A nanobody against the HigA antidote protein

A tryptophan sits in one of the helices that form this binding site, with leucines and a phenylalanine for company and charged residues nearby. The target is a HigA family addiction module antidote protein from Betaproteobacteria, possibly a single domain of it, and the binder is a nanobody. Every structure and change in binding described here is a computer prediction, not an observation.

The target sequence is: MRHPGTILREDVLPALDISPAEFAVRMGVSPQSVTDLLLEKCALSPEMALHIAAFLKTSPESWLNMQADMDRWSAT

The starting nanobody is: QVQLVETGGGLVQAGGSLRLSCAASGNTFGIFVMGWYRQAPGKQRELVAAIDSLGYTKYADSVQGRFTISRDNAKNAVYLQMNSLTPEDTAVYFCNAVRINLRSPNPVEYYWGQGTQVTVSS

In silico complex, binder last:
Amino acid sequence: MRHPGTILREDVLPALDISPAEFAVRMGVSPQSVTDLLLEKCALSPEMALHIAAFLKTSPESWLNMQADMDRWSAT
Amino acid sequence: QVQLVETGGGLVQAGGSLRLSCAASGNTFGIFVMGWYRQAPGKQRELVAAIDSLGYTKYADSVQGRFTISRDNAKNAVYLQMNSLTPEDTAVYFCNAVRINLRSPNPVEYYWGQGTQVTVSS
């Protein structure tokens, strides 16, 4: 089971060939918020899910469901 | 699966202009980058221009200022306006789309069109 931050760090950012800082600039969010997510130091927030979904042309629910599945796995 | 259809290639004299179009169809949800690559005979395929879903663009140094990429997000289409063409621009131009599929173990997918020939004479 993969953290949303892992997918962004290992698959998305390499495909864009951009830094975490540039990723943050493109989405209009703080670099620290991006760094914390990519290092898996925080859960994906609904606000961040909206930014990511808008950029990647996915539904926010797809990202939030992935986080919810991660949380459910950890709670059991 | 994503299908990419290029149009607009052809023969043009040096100094002329062409406009390439590419439309994506099929399972287009999750396409977050579209762009153009080109390949001349005996050379490697090279990036010409790319545009992301937020409108940020990237250009090869050799085309900067002469080529303009644009995108119609509603149609999942990308356009390349090519001005001040030279014989060195002669190549097959390929449309490219990058799609994310969160259900796949390899979530970033790359799709290519069949290519359209651009030939710039003397």
């Amino acid at each position: 089971m993969r953290h949303p931050g892992t997918i962004l760090r290992e698959d998305v950012l390499p495909a864009l060939d951009i830094s975490p800082a540039e990723f943050a600039v493109r989405m209009g969010v703080s670099p620290q918020s991006v760094t914390d997510l990519l290092l898996e130091k925080c859960a994906l927030s609904p606000e961040m899910a909206l930014h990511i979904a808008a950029f990647l042309k996915t539904s926010p629910e797809s990202w939030l469901n992935m986080q919810a599945d991660m949380d459910r796995w950890s709670a059991t | 699966q994503v299908q990419l259809v290029e149009t607009g290639g052809g023969l043009v004299q040096a100094g002329g202009s062409l406009r390439l179009s590419c439309a994506a169809s099929g399972n287009t949800f999750g396409i977050f980058v579209m762009g153009w690559y080109r390949q001349a005979p005996g050379k490697q395929r090279e990036l010409v221009a790319a545009i992301d879903s937020l409108g940020y663009t990237k250009y090869a140094d050799s085309v900067q200022g002469r080529f303009t990429i644009s995108r119609d997000n509603a149609k999942n289409a990308v356009y390349l306006q090519m001005n001040s063409l030279t014989p060195e621009d002669t190549a097959v131009y390929f449309c490219n789309a990058v799609r994310i599929n969160l259900r796949s173990p390899n979530p970033v997918e790359y799709y290519w069109g069949q290519g359209t020939q651009v030939t710039v004479s003397s």

Numbering runs sequentially along each chain and follows no antibody scheme. Edits are always in the binder. Each candidate is made from the current lead and compared with it, beginning with the starting design.

1. What happens when F32E and L54K put charges into CDR1 and CDR2? The pair is predicted to be severely damaging. Binder F32 originally rests against the target's L16 and L56, and binder L54 against its R26 and F55. The candidate has no reliable pose, plausibly because charges are costly to bury against these largely oily groups.

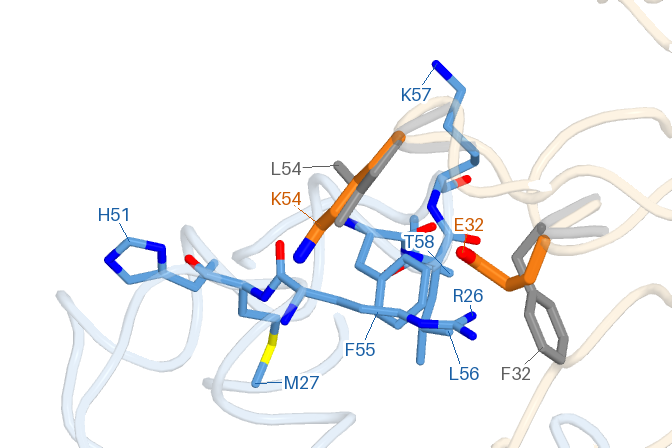
F32E and L54K are overlaid on the earlier pose near target R26, F55 and L56, with old side chains gray, new ones orange and target residues blue. The close-ups each come from a single predicted structure, whose polar contacts are dashed; some don't hold up in repeat predictions, and the text doesn't count them.

2. How about F32M with S53K? Severe damage is predicted, and the binder cannot be placed with confidence. Methionine stays hydrophobic but gives up the flat ring. Binder S53 hydrogen-bonds to the backbone of target F55 and lies against target K57, where a lysine might meet charge repulsion.

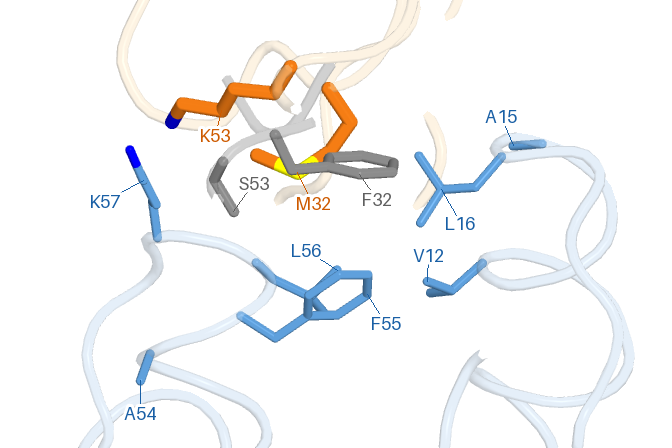
F32M and S53K appear with target L16, F55, L56 and K57.

3. Is there room in CDR1 for F32Y and V33I? These small additions are predicted to be highly damaging, leaving no dependable pose. Tyrosine may push a hydroxyl toward the target's leucines, while isoleucine enlarges a residue that only grazes target L16.

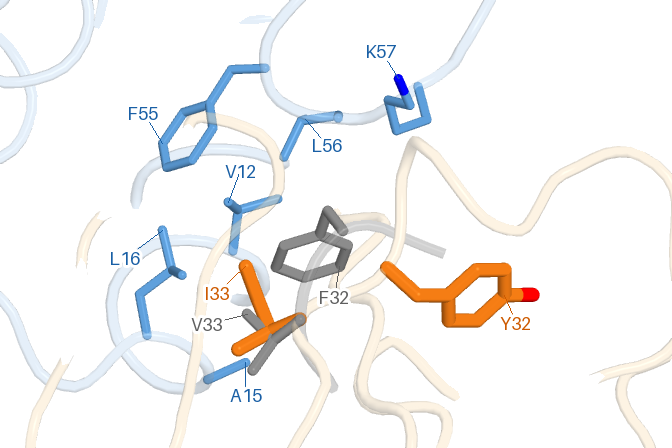
F32Y and V33I are overlaid on the earlier pose beside target V12, L16 and L56.

4. What of L54I, paired with Y110S in CDR3? The prediction is again severely damaging. Isoleucine reshapes the side chain facing target R26 and F55, and serine removes a ring that merely brushes target A15. Those contacts do little to explain why no credible pose remains.

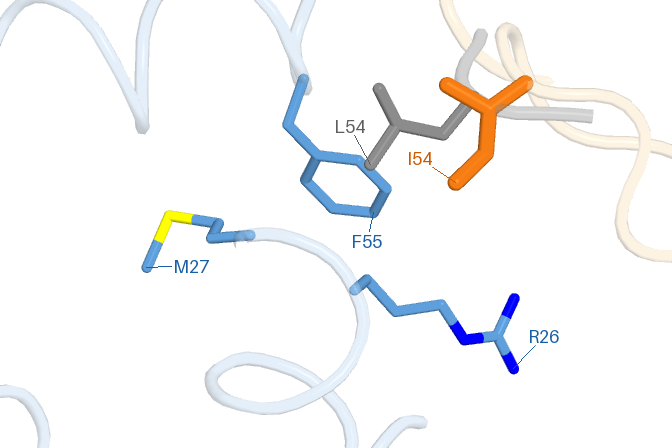
L54I is drawn with target R26, M27 and F55.

5. Can the loops take larger rings, with G30Y and Y56W? This candidate is predicted to be very damaging and has no trustworthy pose. Binder G30 forms a backbone-to-backbone hydrogen bond with target K57, and binder Y56 leans on target R26. A side chain at 30 could disturb the geometry that glycine allows, though the tryptophan may also be responsible.

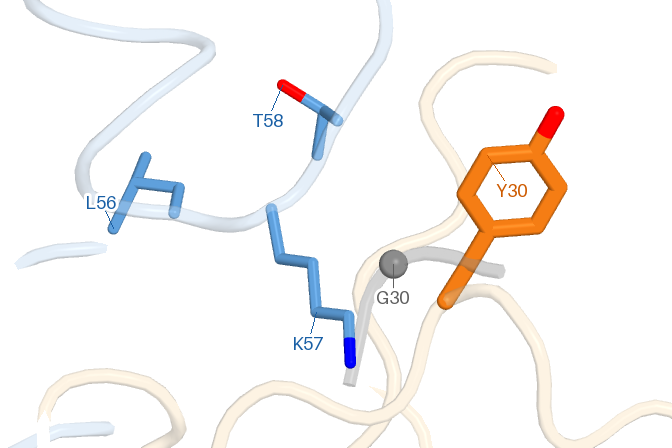
G30Y is shown beside target L56, K57 and T58.

6. Suppose we make the conservative edits F32L and Y56F? They are predicted to be plainly damaging. Binder L32 keeps target L16 and L56 and adds F55, while binder F56 stays on target R26. Elsewhere, binder K58 gains a hydrogen bond to the backbone of target D17, and binder I100 and L102 reach target T58. But binder G30 loses its hydrogen bond, D52 leaves target F55, and I100 leaves target L56. The interface seems to shift, and the gains apparently fail to cover the losses.

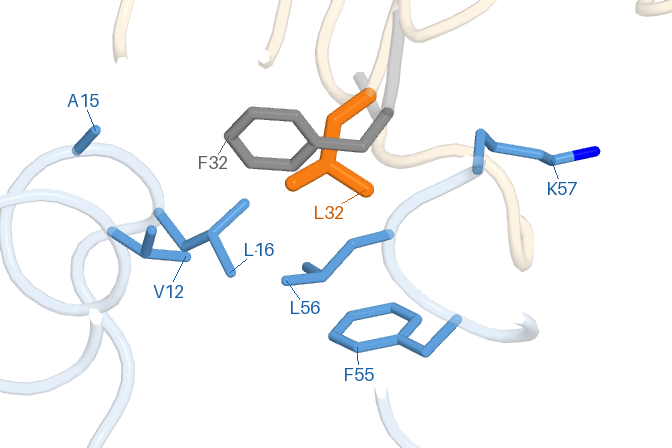
F32L is drawn among target V12, L16, F55 and L56.

7. And if F32L comes with L102A in CDR3? Now the predicted damage is severe, with no convincing pose. Binder L102 nestles among target I7, S62, W63 and M66, a mostly hydrophobic patch that alanine is probably too short to fill.

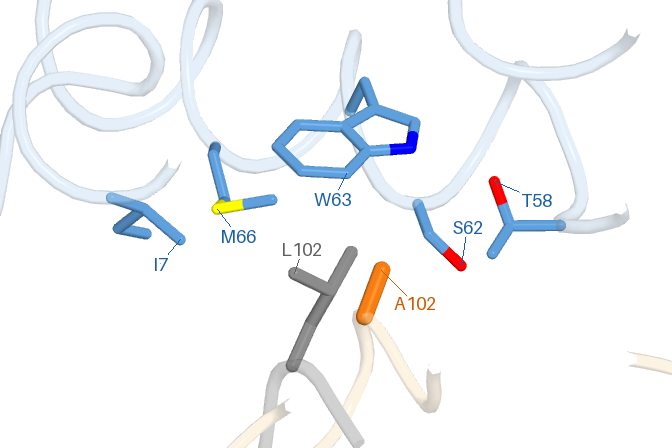
L102A appears with target I7, S62, W63 and M66.

8. How does L54V fare alongside L102Y? Together they are predicted to be highly damaging, and the binder finds no settled position. Valine shortens the side chain facing target R26 and F55. Tyrosine brings a rigid ring and a hydroxyl toward target W63 and M66, where they may not fit.

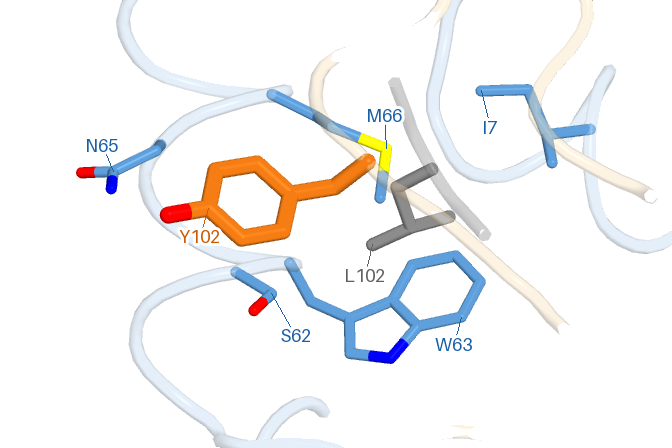
L102Y is shown near target I7, W63 and M66.

9. What follows from F32V and Y56R? The edits are predicted to be severely damaging, and no reliable complex emerges. Valine has less reach toward target L16 and L56, and arginine replaces the ring beside target R26 with a like charge. Either could undermine the fit.

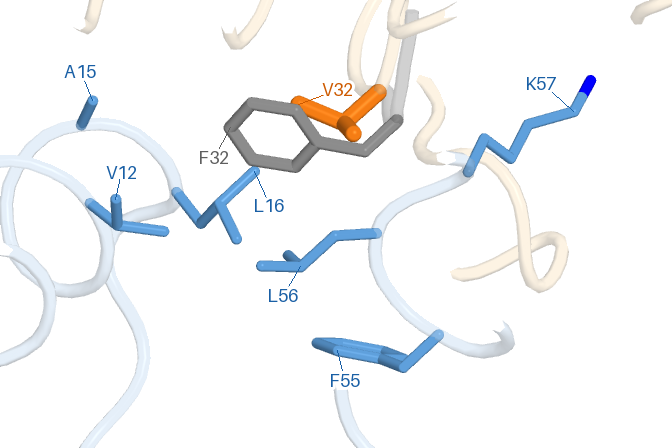
F32V is drawn with target V12, L16 and L56.

10. Could the CDR1 ring move along one place, through I31F and F32R? The move is predicted to be very damaging, with no dependable pose. Binder I31 only skims target L56 and K57, so a ring there probably cannot make up for putting a charge against the target's leucines.

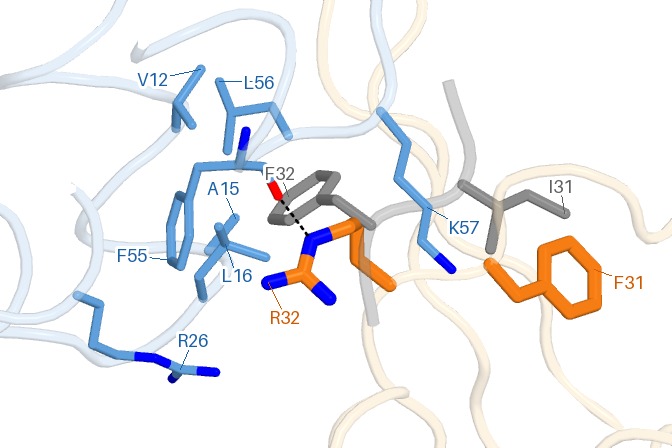
I31F and F32R appear with target L16, F55, L56 and K57.

11. What does L54V do with P107K in CDR3? This pair is predicted to be advantageous and becomes the current lead. Binder V54 retains the contacts with target R26 and F55. Binder K107 lies against target D11, as proline did, and also reaches target I7, which binder L102 gives up. Lysine's long hydrocarbon stem and positive tip plausibly suit an isoleucine and an aspartate, although no salt bridge is modelled. Neither edit can claim the gain alone, but valine's presence here casts suspicion on L102Y in candidate 8.

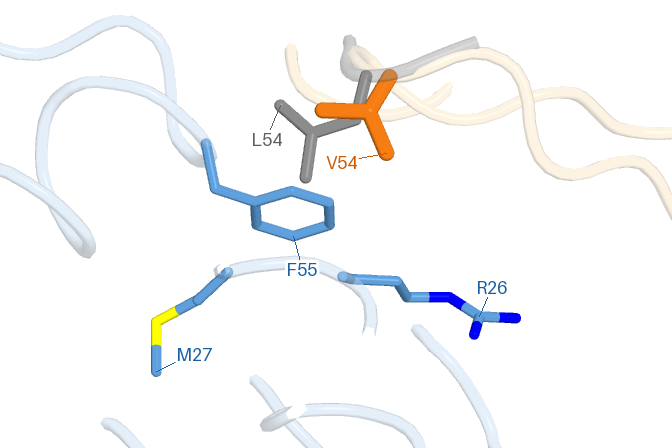
L54V is shown with target R26, M27 and F55.

12. With those edits carried forward, what about D52L and L102I? They are predicted to be severely damaging, leaving the pose unresolved. Binder D52 touches target F55 and forms a salt bridge with target R26, which leucine cannot do. Isoleucine also changes the shape presented to target S62, W63 and M66.

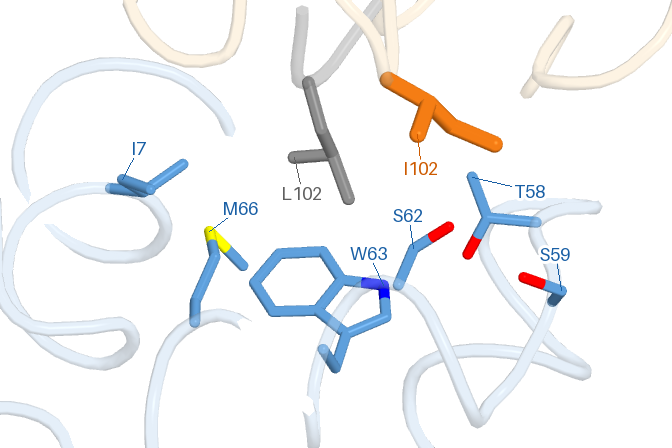
L102I is overlaid on the earlier pose near target S62, W63 and M66.

13. Would G30Q work with Y110V? Heavy damage is predicted, and the binder has no credible placement. Binder Y110 has only a glancing contact with target A15, so a side chain disturbing the backbone bond from 30 to target K57 is a tempting explanation. Still, Y110 was also replaced in candidate 4 and may help shape CDR3.

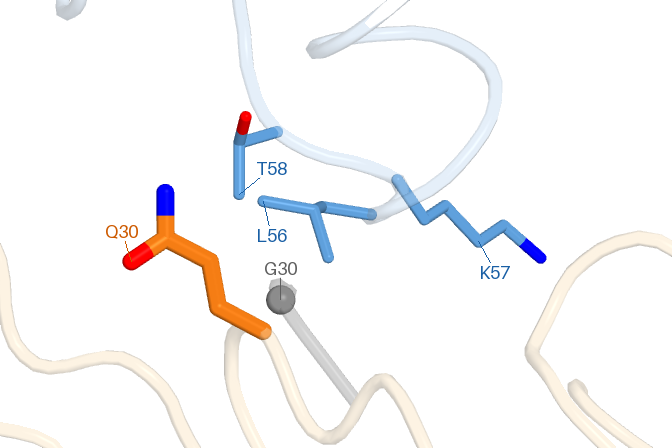
G30Q is drawn beside target L56, K57 and T58.

14. How do F32Y and K107G compare with the current lead? They are predicted to be highly damaging, with no trustworthy pose. In the lead, binder F32 meets target V12 as well as L16 and L56, an oily setting for a hydroxyl. Glycine removes the side chain that reaches target I7 and D11, and may loosen the loop.

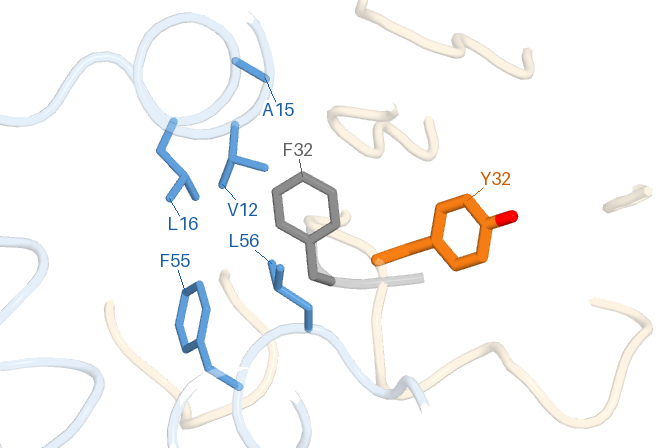
F32Y is overlaid on the earlier pose among target V12, L16 and L56.

15. What if F32T and V108Q make two positions polar? The predicted effect is severely damaging, and no convincing pose remains. Threonine probably covers the target's hydrophobic patch poorly, while glutamine replaces a compact valine against target D11 with a longer, more flexible chain.

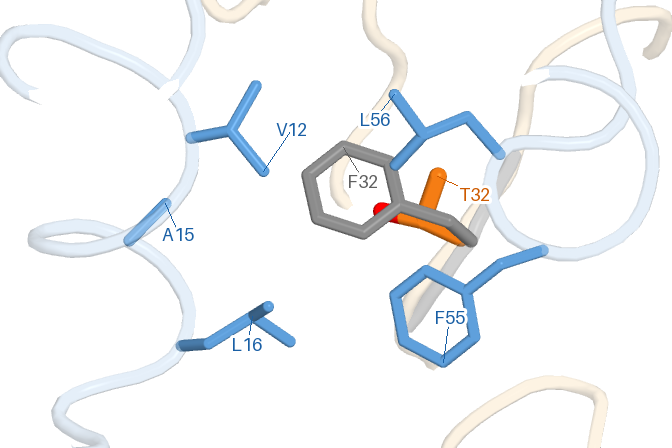
F32T is overlaid on the earlier pose with target V12, L16 and L56.

16. Where do F29G and Y56F take us? The candidate is predicted to be advantageous, and it becomes the current lead. Binder F29 lay across target K57, T58 and S59, whereas glycine just grazes K57. Binder F56 keeps target R26 and adds V25, a neighbor that may suit a ring without a hydroxyl. The edits share the credit, but the ring at 29 appears dispensable, and F32L now looks the likelier problem in candidate 6.

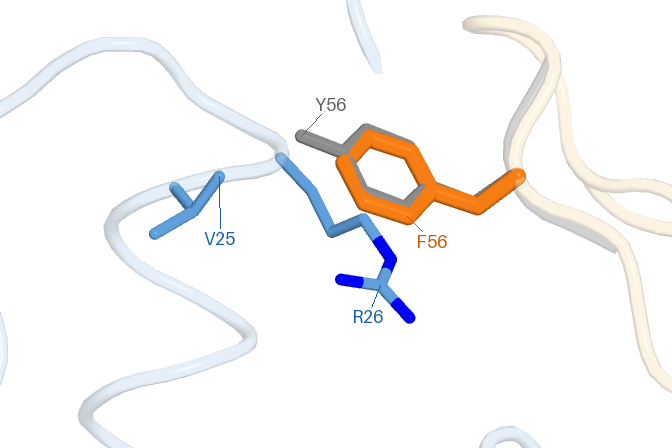
Y56F appears with target V25 and R26.

17. On this background, what comes of V108T and Y110H? These CDR3 edits are predicted to be severely damaging. Binder T108 still touches target D11, as valine did, and H110 loses only tyrosine's faint contact with target A15. The contacts do not account for so large a drop.

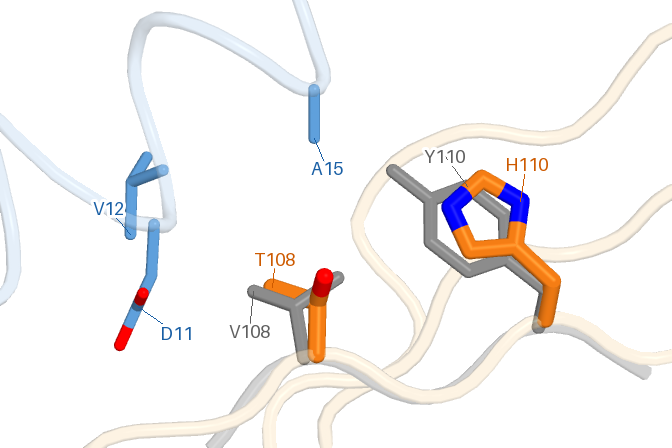
V108T and Y110H are shown with target D11, V12 and A15.

18. What do G30W and K107V bring? The combination is predicted to be very damaging. Binder W30 lies against target K57 and T58 but lacks glycine's backbone hydrogen bond, and V107 keeps target I7 but loses D11. Binder F32 trades target V12 for F55, D52 leaves target F55, and S53 loses its hydrogen bond. Binder K58 bonds to the backbone of target D17 and binder I100 reaches target T58, recalling the shift in candidate 6. Added surface contact seems a poor exchange for the original hydrogen bonds.

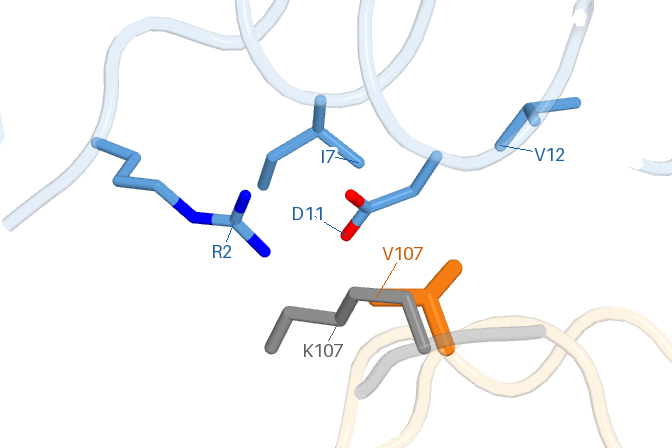
K107V is drawn near target R2, I7 and D11.

The best design overall is candidate 16, carrying F29G, L54V, Y56F and P107K. It is predicted to bind far better than the start, with moderate confidence in the modelled interface.

Its sequence is: QVQLVETGGGLVQAGGSLRLSCAASGNTGGIFVMGWYRQAPGKQRELVAAIDSVGFTKYADSVQGRFTISRDNAKNAVYLQMNSLTPEDTAVYFCNAVRINLRSPNKVEYYWGQGTQVTVSS

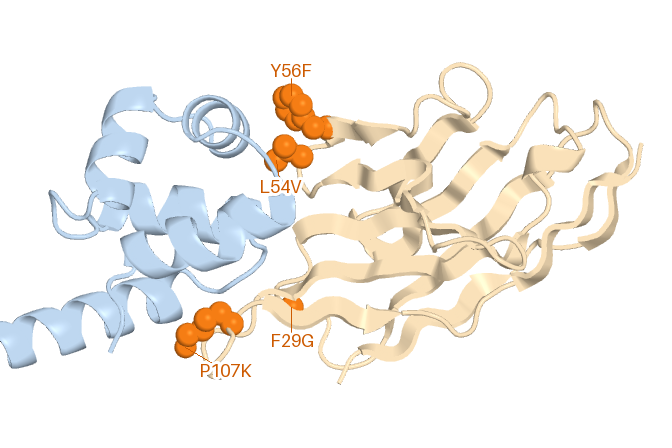
The whole final complex shows the target in pale blue and the binder in pale orange, with side chains that differ from the start as orange spheres.

What, then, does this target want? The predictions favor hydrophobic side chains of particular shapes: binder F32 against target V12, L16 and L56, binder I100 against target L56 and W63, and binder L102 against target S62, W63 and M66. They favor keeping the polar anchors, with binder G30 and S53 bonded to the target backbone and binder D52 paired with target R26. Around these, they favor binder V54 and F56 flanking target R26, and binder K107 and V108 at target D11.

What should be avoided? Every candidate that replaces binder G30, F32, L102 or Y110 is predicted to bind worse, as are those that put a positive charge at 53, 54 or 56 or a polar side chain at 108. Because the edits always come in pairs, each of these cautions about a single position remains an inference.